# Changing a minibinder against ribosomal protein uL22

The site on this target mixes two kinds of chemistry. Its helices expose hydrophobic side chains, while lysines and arginines crowd the neighbouring surface, so a small binder has to fit a greasy patch and accommodate a positively charged rim. The target is large ribosomal subunit protein uL22 from the Microgenomates group, and the binder has 63 residues, with a loop joining two helices.

Target sequence: MEVIAKSKYIRLSQKKLNLVAGVIRGLTVTEAEKILAYLNKRGSRFLLLVLKQAKANAIKNFDLQEKSLKIKSLVVTKGPSYKRGRPISRGQWHPILKRTSHVTMILSGEERKEKEEDKDNKEKKEIKERKEKKNHGTKS

Starting binder: NEELERLARLAYIALMEFHRTMQRVSEGDDDDSPEQRALIAEADRALRRFQRYLRLYNELAAQ

Predicted complex (target, then binder):
């Protein structure tokens, strides 16, 4: 009952991104979405995208109840750093280090349970459809 | 009930402080500057207060 979402090469340092991640760790998906929207920062927008992707996957592919979804784990690791430089004087180089991060998010949730009434209704619907098909074929 | 409202307000204040400080953090590109390190530390302290007040709120609400 867990759904994993990953995002790599996020152009924000691990330290900065992990601060935003810390606000939403252990929260429900609904609470986390509200907080990330309120913060409206570069880091919060990256995490919101990952969260929405994980939520959509949990609902559509795993049939989990939206209200039961919680952030079980949110890990931020360092990604590769890219060097950029500008000459500032003859023979000198001023390095600029552009850091990236990777995010792994795990949501937990409960599967949607079908009631026995729903199962019975499905069986009645199937029987009705078979009768209609059988009658139609006989008449022709 | 009064204590729940107080904890919720304290958590909200801490979140607002975190938000304000992180806006300044996002304006800087150099994580290694003394100013950036100080801002990151300030944001981390606000985050810790938010987490603490939220935890206390949830524990009391569960009673």
């Amino acid at each position: 009952m867990e759904v994993i979402a990953k995002s790599k090469y996020i152009r924000l340092s691990q330290k900065k991104l992990n601060l935003v991640a810390g606000v939403i760790r252990g929260l429900t998906v609904t609470e986390a979405e509200k907080i990330l929207a309120y913060l409206n920062k570069r880091g919060s927008r990256f995490l919101l995208l990952v969260l929405k992707q994980a939520k959509a996957n949990a609902i559509k592919n795993f049939d989990l109840q939206e209200k039961s979804l919680k952030i079980k784990s949110l890990v931020v690791t360092k990604g590769p750093s890219y060097k950029r430089g500008r000459p500032i004087s003859r023979g000198q180089w001023h390095p600029i280090l552009k850091r990236t991060s990777h995010v792994t998010m795990i949501l937990s949730g409960e599967e949607r349970k079908e009631k026995e009434e729903d199962k019975d209704n499905k069986e009645k619907k199937e029987i009705k459809e078979r009768k209609e098909k059988k009658n139609h074929g006989t008449k022709s | 009930n009064e204590e729940l409202e107080r904890l919720a307000r304290l958590a909200y204040i801490a979140l607002m402080e975190f938000h304000r400080t992180m806006q300044r953090v996002s304006e800087g590109d150099d994580d290694d500057s003394p100013e950036q390190r100080a801002l990151i530390a300030e944001a981390d302290r606000a985050l810790r207060r938010f987490q603490r007040y939220l935890r206390l709120y949830n524990e009391l609400a569960a009673q």

Structures and outcomes alike come from computation, with no assay behind them.

In the starting model, binder helix 1 lies against target L19, V23, Y38, L39 and K41, helix 2 meets target L19, G22 and V23, and the loop reaches target K16 and R99. Each design is built from, and compared with, the best one so far, called the parent. Residues belong to the binder unless marked as the target's.

## Design 1: Y12L+I40A+F50M+Q51K

The model estimates that Y12L+I40A+F50M+Q51K greatly diminishes binding. In the parent, Y12 and I40 only graze the target, while on helix 2 F50 rests on target V23 and Q51 hydrogen-bonds to the backbone of target G22. The variant cannot be placed reliably. Disturbing both helix 2 contacts may be responsible, but the changes cannot be separated.

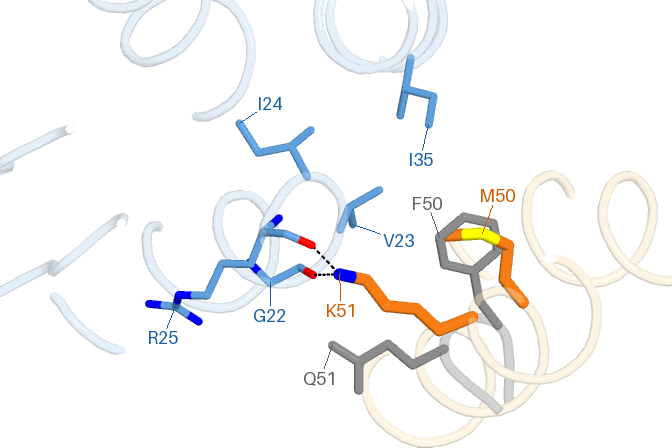
Q51K and F50M near target G22, V23 and I35, with old side chains gray, new ones orange and target residues blue. Each close-up shows one of several predicted models, with close polar atoms joined by dashes; the text counts only contacts that most of the models share.

## Design 2: D31R

Computed against the parent, D31R is strongly negative for binding. D31 in the loop forms a salt bridge with target K16, whereas the arginine finds no lasting partner. D30 takes over that lysine, but D32 loses its bridge to target R99. The likely cost is a reversal of charge beside a basic surface.

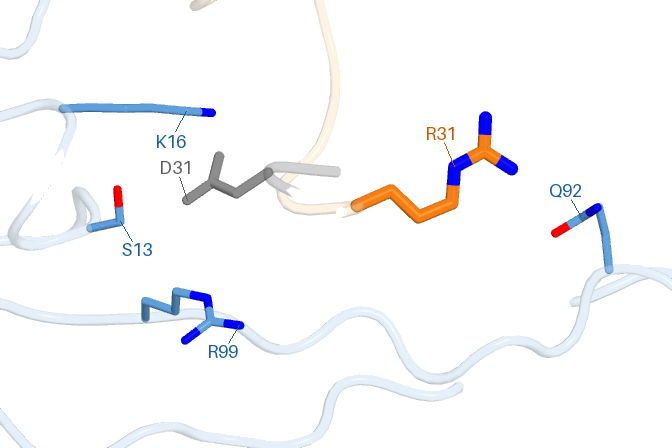
D31R with target S13, K16 and R99.

## Design 3: F18A+H19R+I40W

The predicted affinity of F18A+H19R+I40W is compromised. F18 on helix 1 spans target L19, V23 and L39; alanine merely brushes L39. R19 keeps the histidine's contact with target Y38 but not L39, and W40 leans on target K16 and L19. The binder shifts, breaking the D31 salt bridge. Stripping a ring from the middle of the hydrophobic patch is a plausible cause, though it is not tested alone.

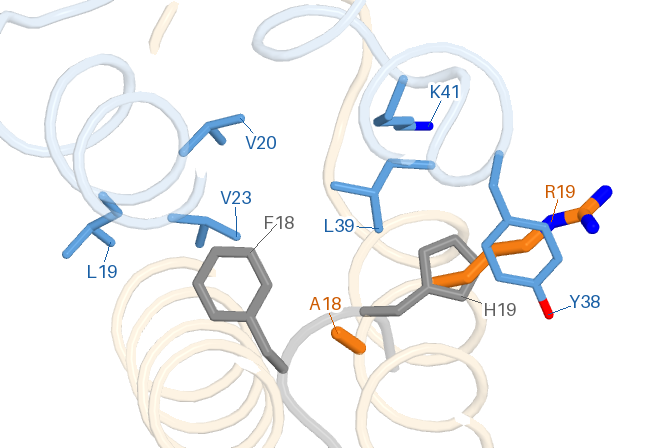
H19R and F18A with target L19, V23, Y38 and L39.

## Design 4: H19W+D31Y+D32E+F50M

With H19W+D31Y+D32E+F50M, modelled affinity falls far below the parent's. W19 gives up the packing against target Y38 and L39, Y31 cannot replace the salt bridge to target K16, and M50 hardly reaches target V23. In the shifted pose, E32 pairs with target K15 instead of R99. That bridge apparently cannot offset losses along both helices and the loop.

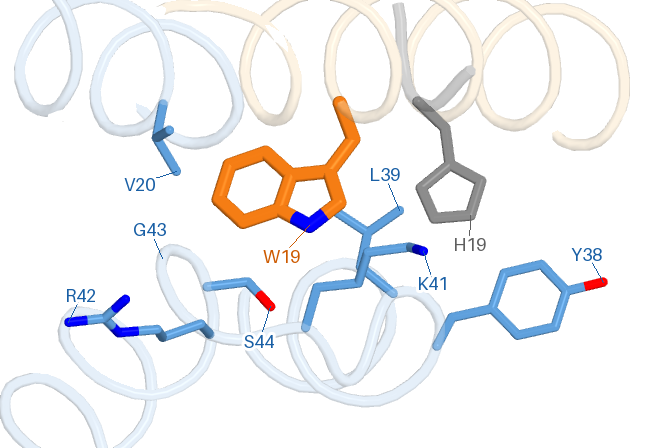
H19W with target Y38, L39 and K41.

## Design 5: Q23K+D31G+D44S

With Q23K+D31G+D44S, the binder is expected to bind much less tightly. K23 lies against target K41 as the glutamine does, now pairing like charges. G31 drops the bridge to target K16, S44 pulls back from target L19, and D32 loses target R99. Every change makes the binder more positive, which probably suits this site poorly.

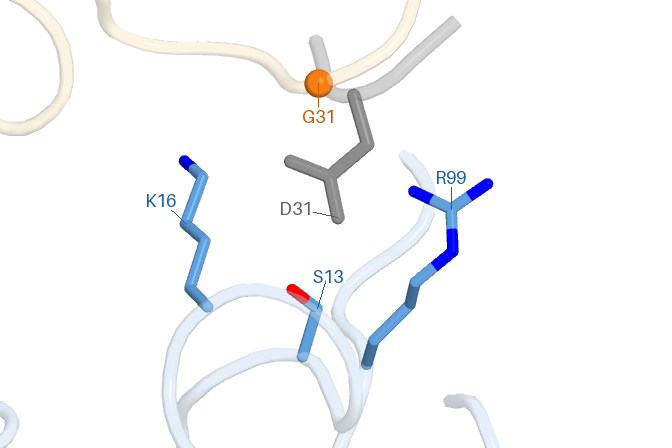
D31G with target S13, K16 and R99.

## Design 6: D32K+I40M+L47F

The model estimates a large loss of binding for D32K+I40M+L47F. In the parent, D32 pairs with target R99, I40 skims target L19, and L47 fits against target L19, G22 and V23. No dependable pose emerges for the variant, so charge repulsion at 32 and crowding at 47 remain guesses.

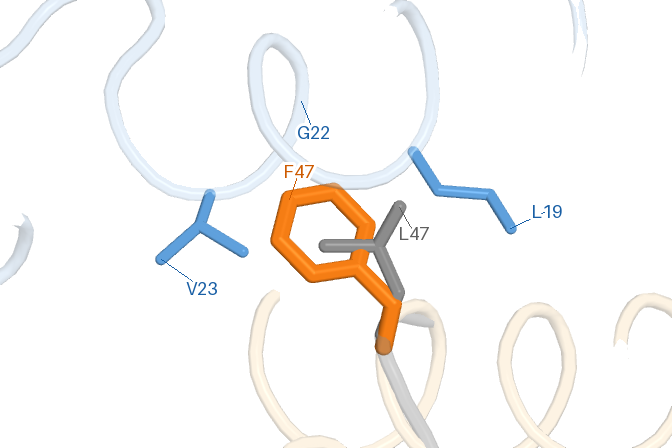
L47F laid onto the parent's pose, with target L19, G22 and V23.

## Design 7: V25E

Set against the parent, V25E computes as roughly flat for binding. The glutamate keeps valine's packing against target K16, adds salt bridges to target K16 and K41, and makes a backbone hydrogen bond to the latter. Q23 loses its contact with that lysine. Exposed charge pairs may barely repay the cost of shedding water, and the parent stays.

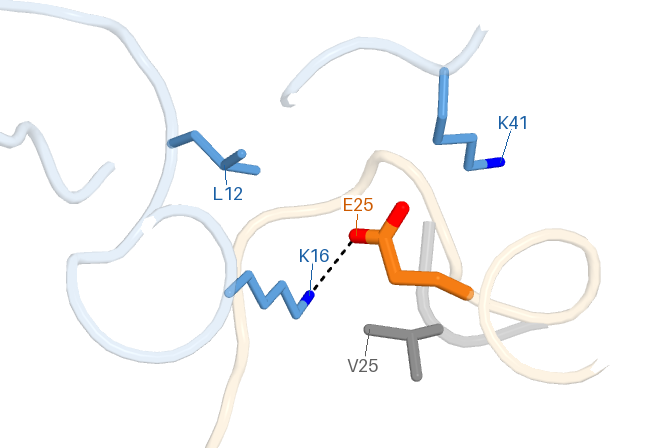
V25E with target L12, K16 and K41.

## Design 8: L15Y+Q23R+D32P+L47I

Predicted affinity for L15Y+Q23R+D32P+L47I is essentially unaltered. Y15 meets target V23 and I35 where leucine meets Y38, and I47 keeps leucine's partners. R23 drifts from target K41, P32 abandons target R99, and the D31 bridge is lost as the pose shifts. New backbone hydrogen bonds from M22 and V25 to target K41 may compensate. Neither loop salt bridge appears indispensable in itself.

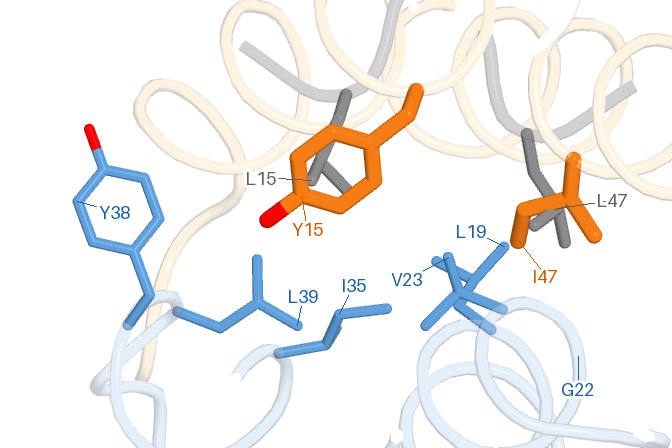
L47I and L15Y with target L19, V23, I35 and Y38.

## Design 9: L15R+Q23M+D32N+Q51D

For L15R+Q23M+D32N+Q51D, computed affinity is sharply diminished. The binder docks differently: R15 leaves target Y38 for L49, M23 leaves target K41 for R11, and D51 trades the backbone of target G22 for a salt bridge with target K52. N32 holds nothing steadily. Charges placed at 15 and 51, beside the hydrophobic patch, may disfavor the original pose.

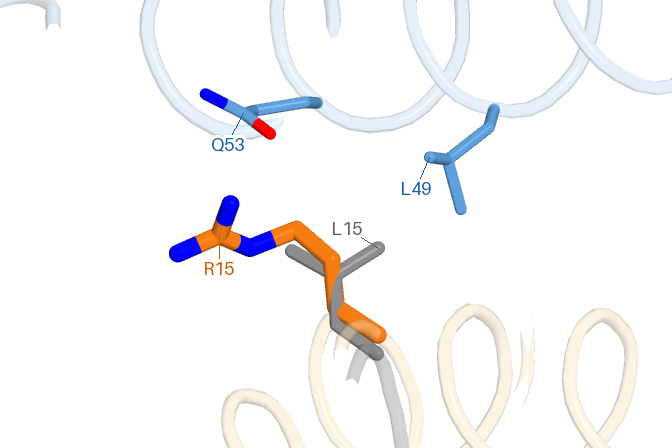
L15R with target L49 and Q53, the old binder laid onto the new pose.

## Design 10: H19R+Q23M+D32E

With H19R+Q23M+D32E, the binder is expected to bind more tightly, and this becomes the parent. R19 retains the packing against target Y38 and L39 and adds a hydrogen bond to the backbone of Y38, as suits a long side chain with a donor at its tip. M23 and E32 touch the target only lightly. The pose shifts, giving backbone hydrogen bonds from M22 to target K41 and from S26 to target K16.

Each of these changes also appears in an earlier design that fares worse, so the company a change keeps matters, and none can take sole credit.

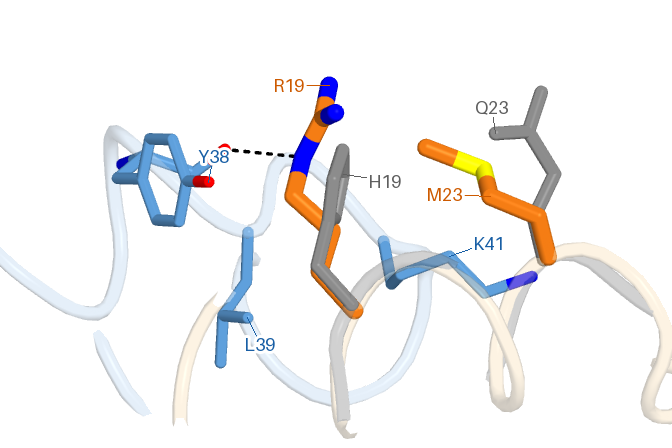
H19R and Q23M with target Y38, L39 and K41, the old binder laid onto the new pose.

## Design 11: F50W

The model estimates that F50W boosts binding, and it is carried forward. Phenylalanine on helix 2 rests on target V23. Tryptophan keeps that contact, extends to target I35 and hydrogen-bonds to the backbone of V23. The indole probably fits because it offers both a broader hydrophobic face and an NH donor.

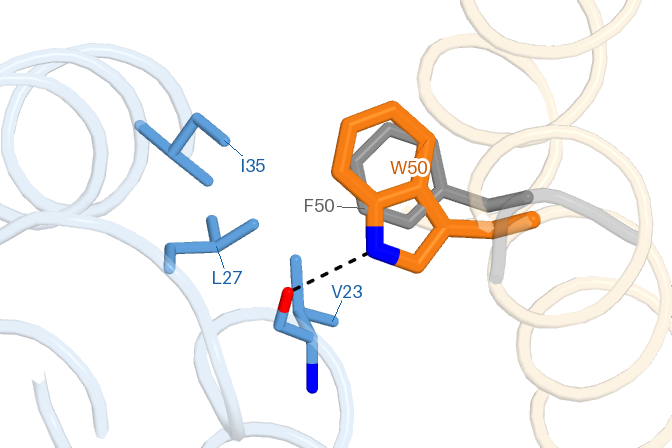
F50W with target V23, L27 and I35.

## Design 12: S26D

The computed effect of S26D on binding is about neutral. S26 in the loop makes a backbone hydrogen bond to target K16; aspartate instead lies against target R42 and bonds to its backbone. Meanwhile M22 and E27 lose interactions with target K41. This looks like an even exchange, and serine stays.

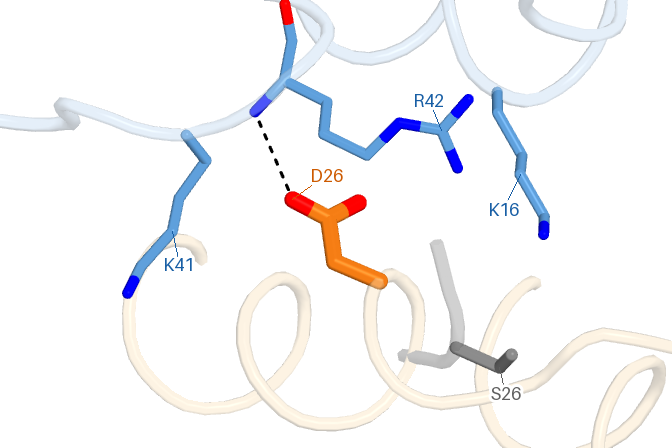
S26D with target K16, K41 and R42.

## Design 13: Q51N

Predicted affinity is much the same with Q51N. The shorter amide loses glutamine's hydrogen bond to the backbone of target G22 and only skims that residue. The bond therefore seems to contribute little in this parent, which is kept.

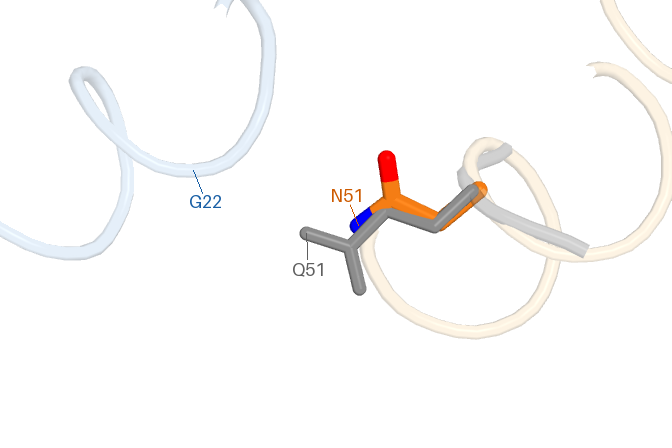
Q51N with target G22.

## Design 14: L15M+F18M+S26G+E27Q

L15M+F18M+S26G+E27Q leaves modelled affinity far below the parent's. M15 lets go of target I35 and Y38, and M18 holds only target V23, losing target L19 and L39. G26 preserves the backbone bond to target K16, but neutral Q27 loses the salt bridge to target K41. R19 and W50 also lose their bonds to the target backbone. Flexible methionines may seat helix 1 poorly, though the lost charge could matter too.

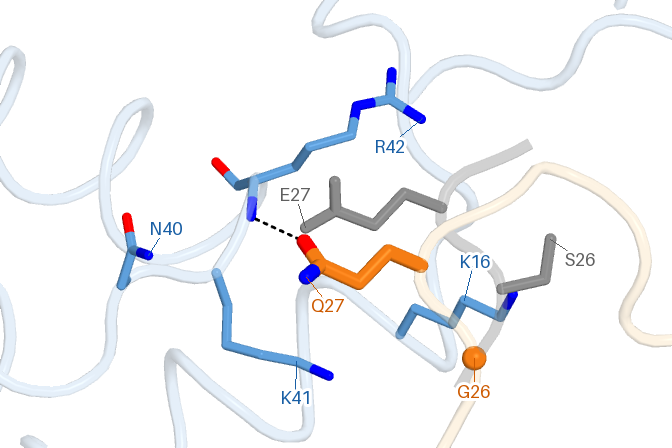
E27Q and S26G with target K16, K41 and R42.

## Design 15: M16L+S26D+D29P+W50L

With M16L+S26D+D29P+W50L, the binder is expected to bind less tightly. L16 gains packing against target Y38, but D26 loses the backbone bond to target K16, and P29 forfeits salt bridges to target R11 and K98. L50 retains target V23 without the indole's hydrogen bond or its reach to target I35. Since S26D alone is neutral and tryptophan helps at 50, W50L is a likely contributor, perhaps with D29P.

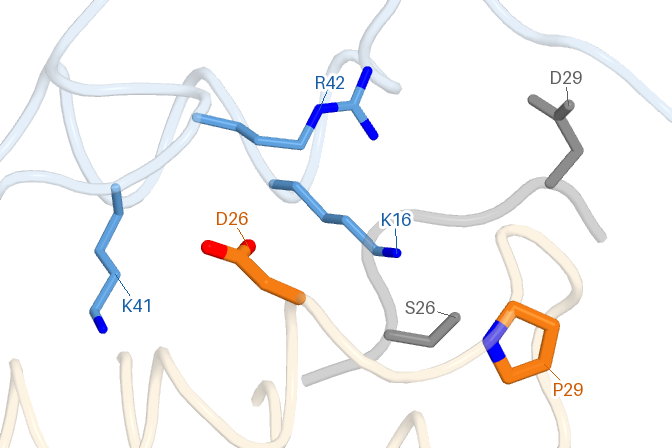
D29P and S26D with target K16, K41 and R42, the old binder laid onto the new pose.

## Design 16: E27D+G28D+D29A+I40L

The model estimates that E27D+G28D+D29A+I40L strengthens binding, making it the new parent. Where E27 forms a salt bridge with target K41, D27 bridges to both target K41 and R42 and lies against target L12. D28 pairs with target R11 and R42. A29 gives up its salt bridges but makes a backbone bond to target K16, as G28 does in the previous parent. L40 adds target L19 to its contact with target K15.

Net charge is unchanged, so better placement of the acids is a reasonable explanation, although the helix 2 change may share the credit.

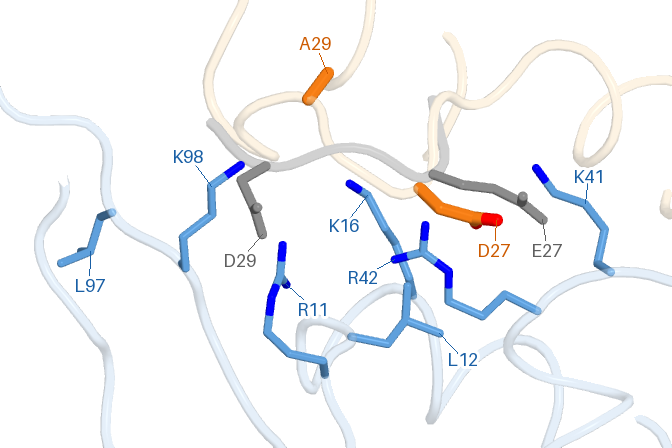
E27D and D29A with target R11, K16, K41 and R42.

## Design 17: R19K

Computed against the parent, R19K is roughly flat for binding. Lysine reproduces arginine's packing against target Y38 and L39 and its hydrogen bond to the Y38 backbone. A long stem ending in a donor appears sufficient here. Arginine is retained.

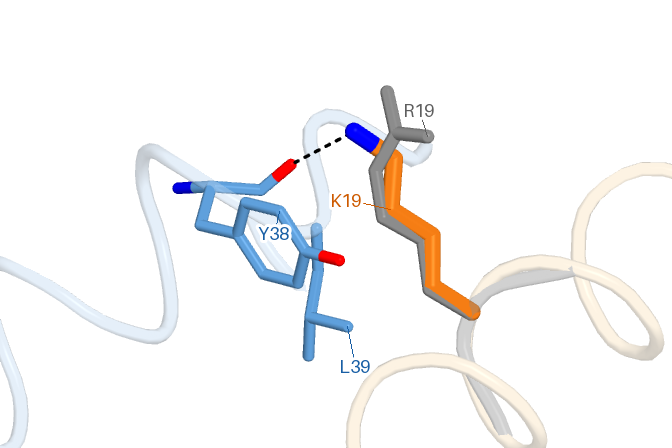
R19K with target Y38 and L39.

## Design 18: V25I

Predicted affinity for V25I is about unaltered. Both residues lie against target K16 and make a backbone hydrogen bond to target K41. As with V25E, the side chain seems to matter little at this loop position, and valine stays.

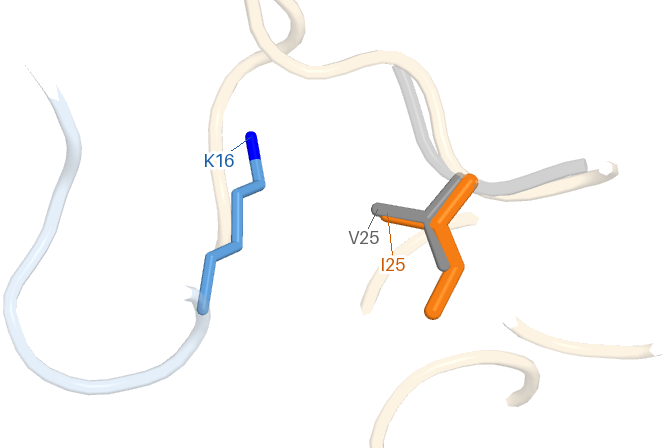
V25I with target K16.

## The resulting binder

Design 16 is the best overall, carrying H19R+Q23M+E27D+G28D+D29A+D32E+I40L+F50W. It is predicted to bind far better than the start, with a confidently modelled interface.

Final sequence: NEELERLARLAYIALMEFRRTMMRVSDDADDESPEQRALLAEADRALRRWQRYLRLYNELAAQ

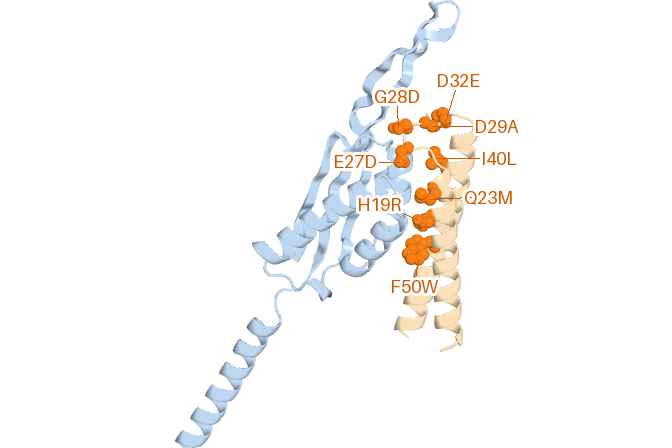
The final complex, target pale blue and binder pale orange, with side chains that differ from the start as orange spheres.

## What this target wants

The predictions favor broad hydrophobic coverage of target L19, V23, I35, Y38 and L39, supplied by L15, F18, L47 and W50. Tryptophan at 50 is the one gain isolated to a single change. Position 19 suits arginine or lysine, which pack while donating a hydrogen bond to the target backbone.

For the basic rim, the predictions favor an acidic loop: D27 and D28 facing target R11, K41 and R42, and D31 facing target K16. Backbone hydrogen bonds from positions 22, 25, 26 and 29 add further links to target K16 and K41. Placement seems to count, since an extra acid at 25 or 26 brings no predicted gain.

The clearest thing to avoid is a positive charge at 31. Designs that replace F18 with something smaller, put methionine or leucine at 50, or add a charge at 15 also fare worse in the predictions, although those changes never come alone.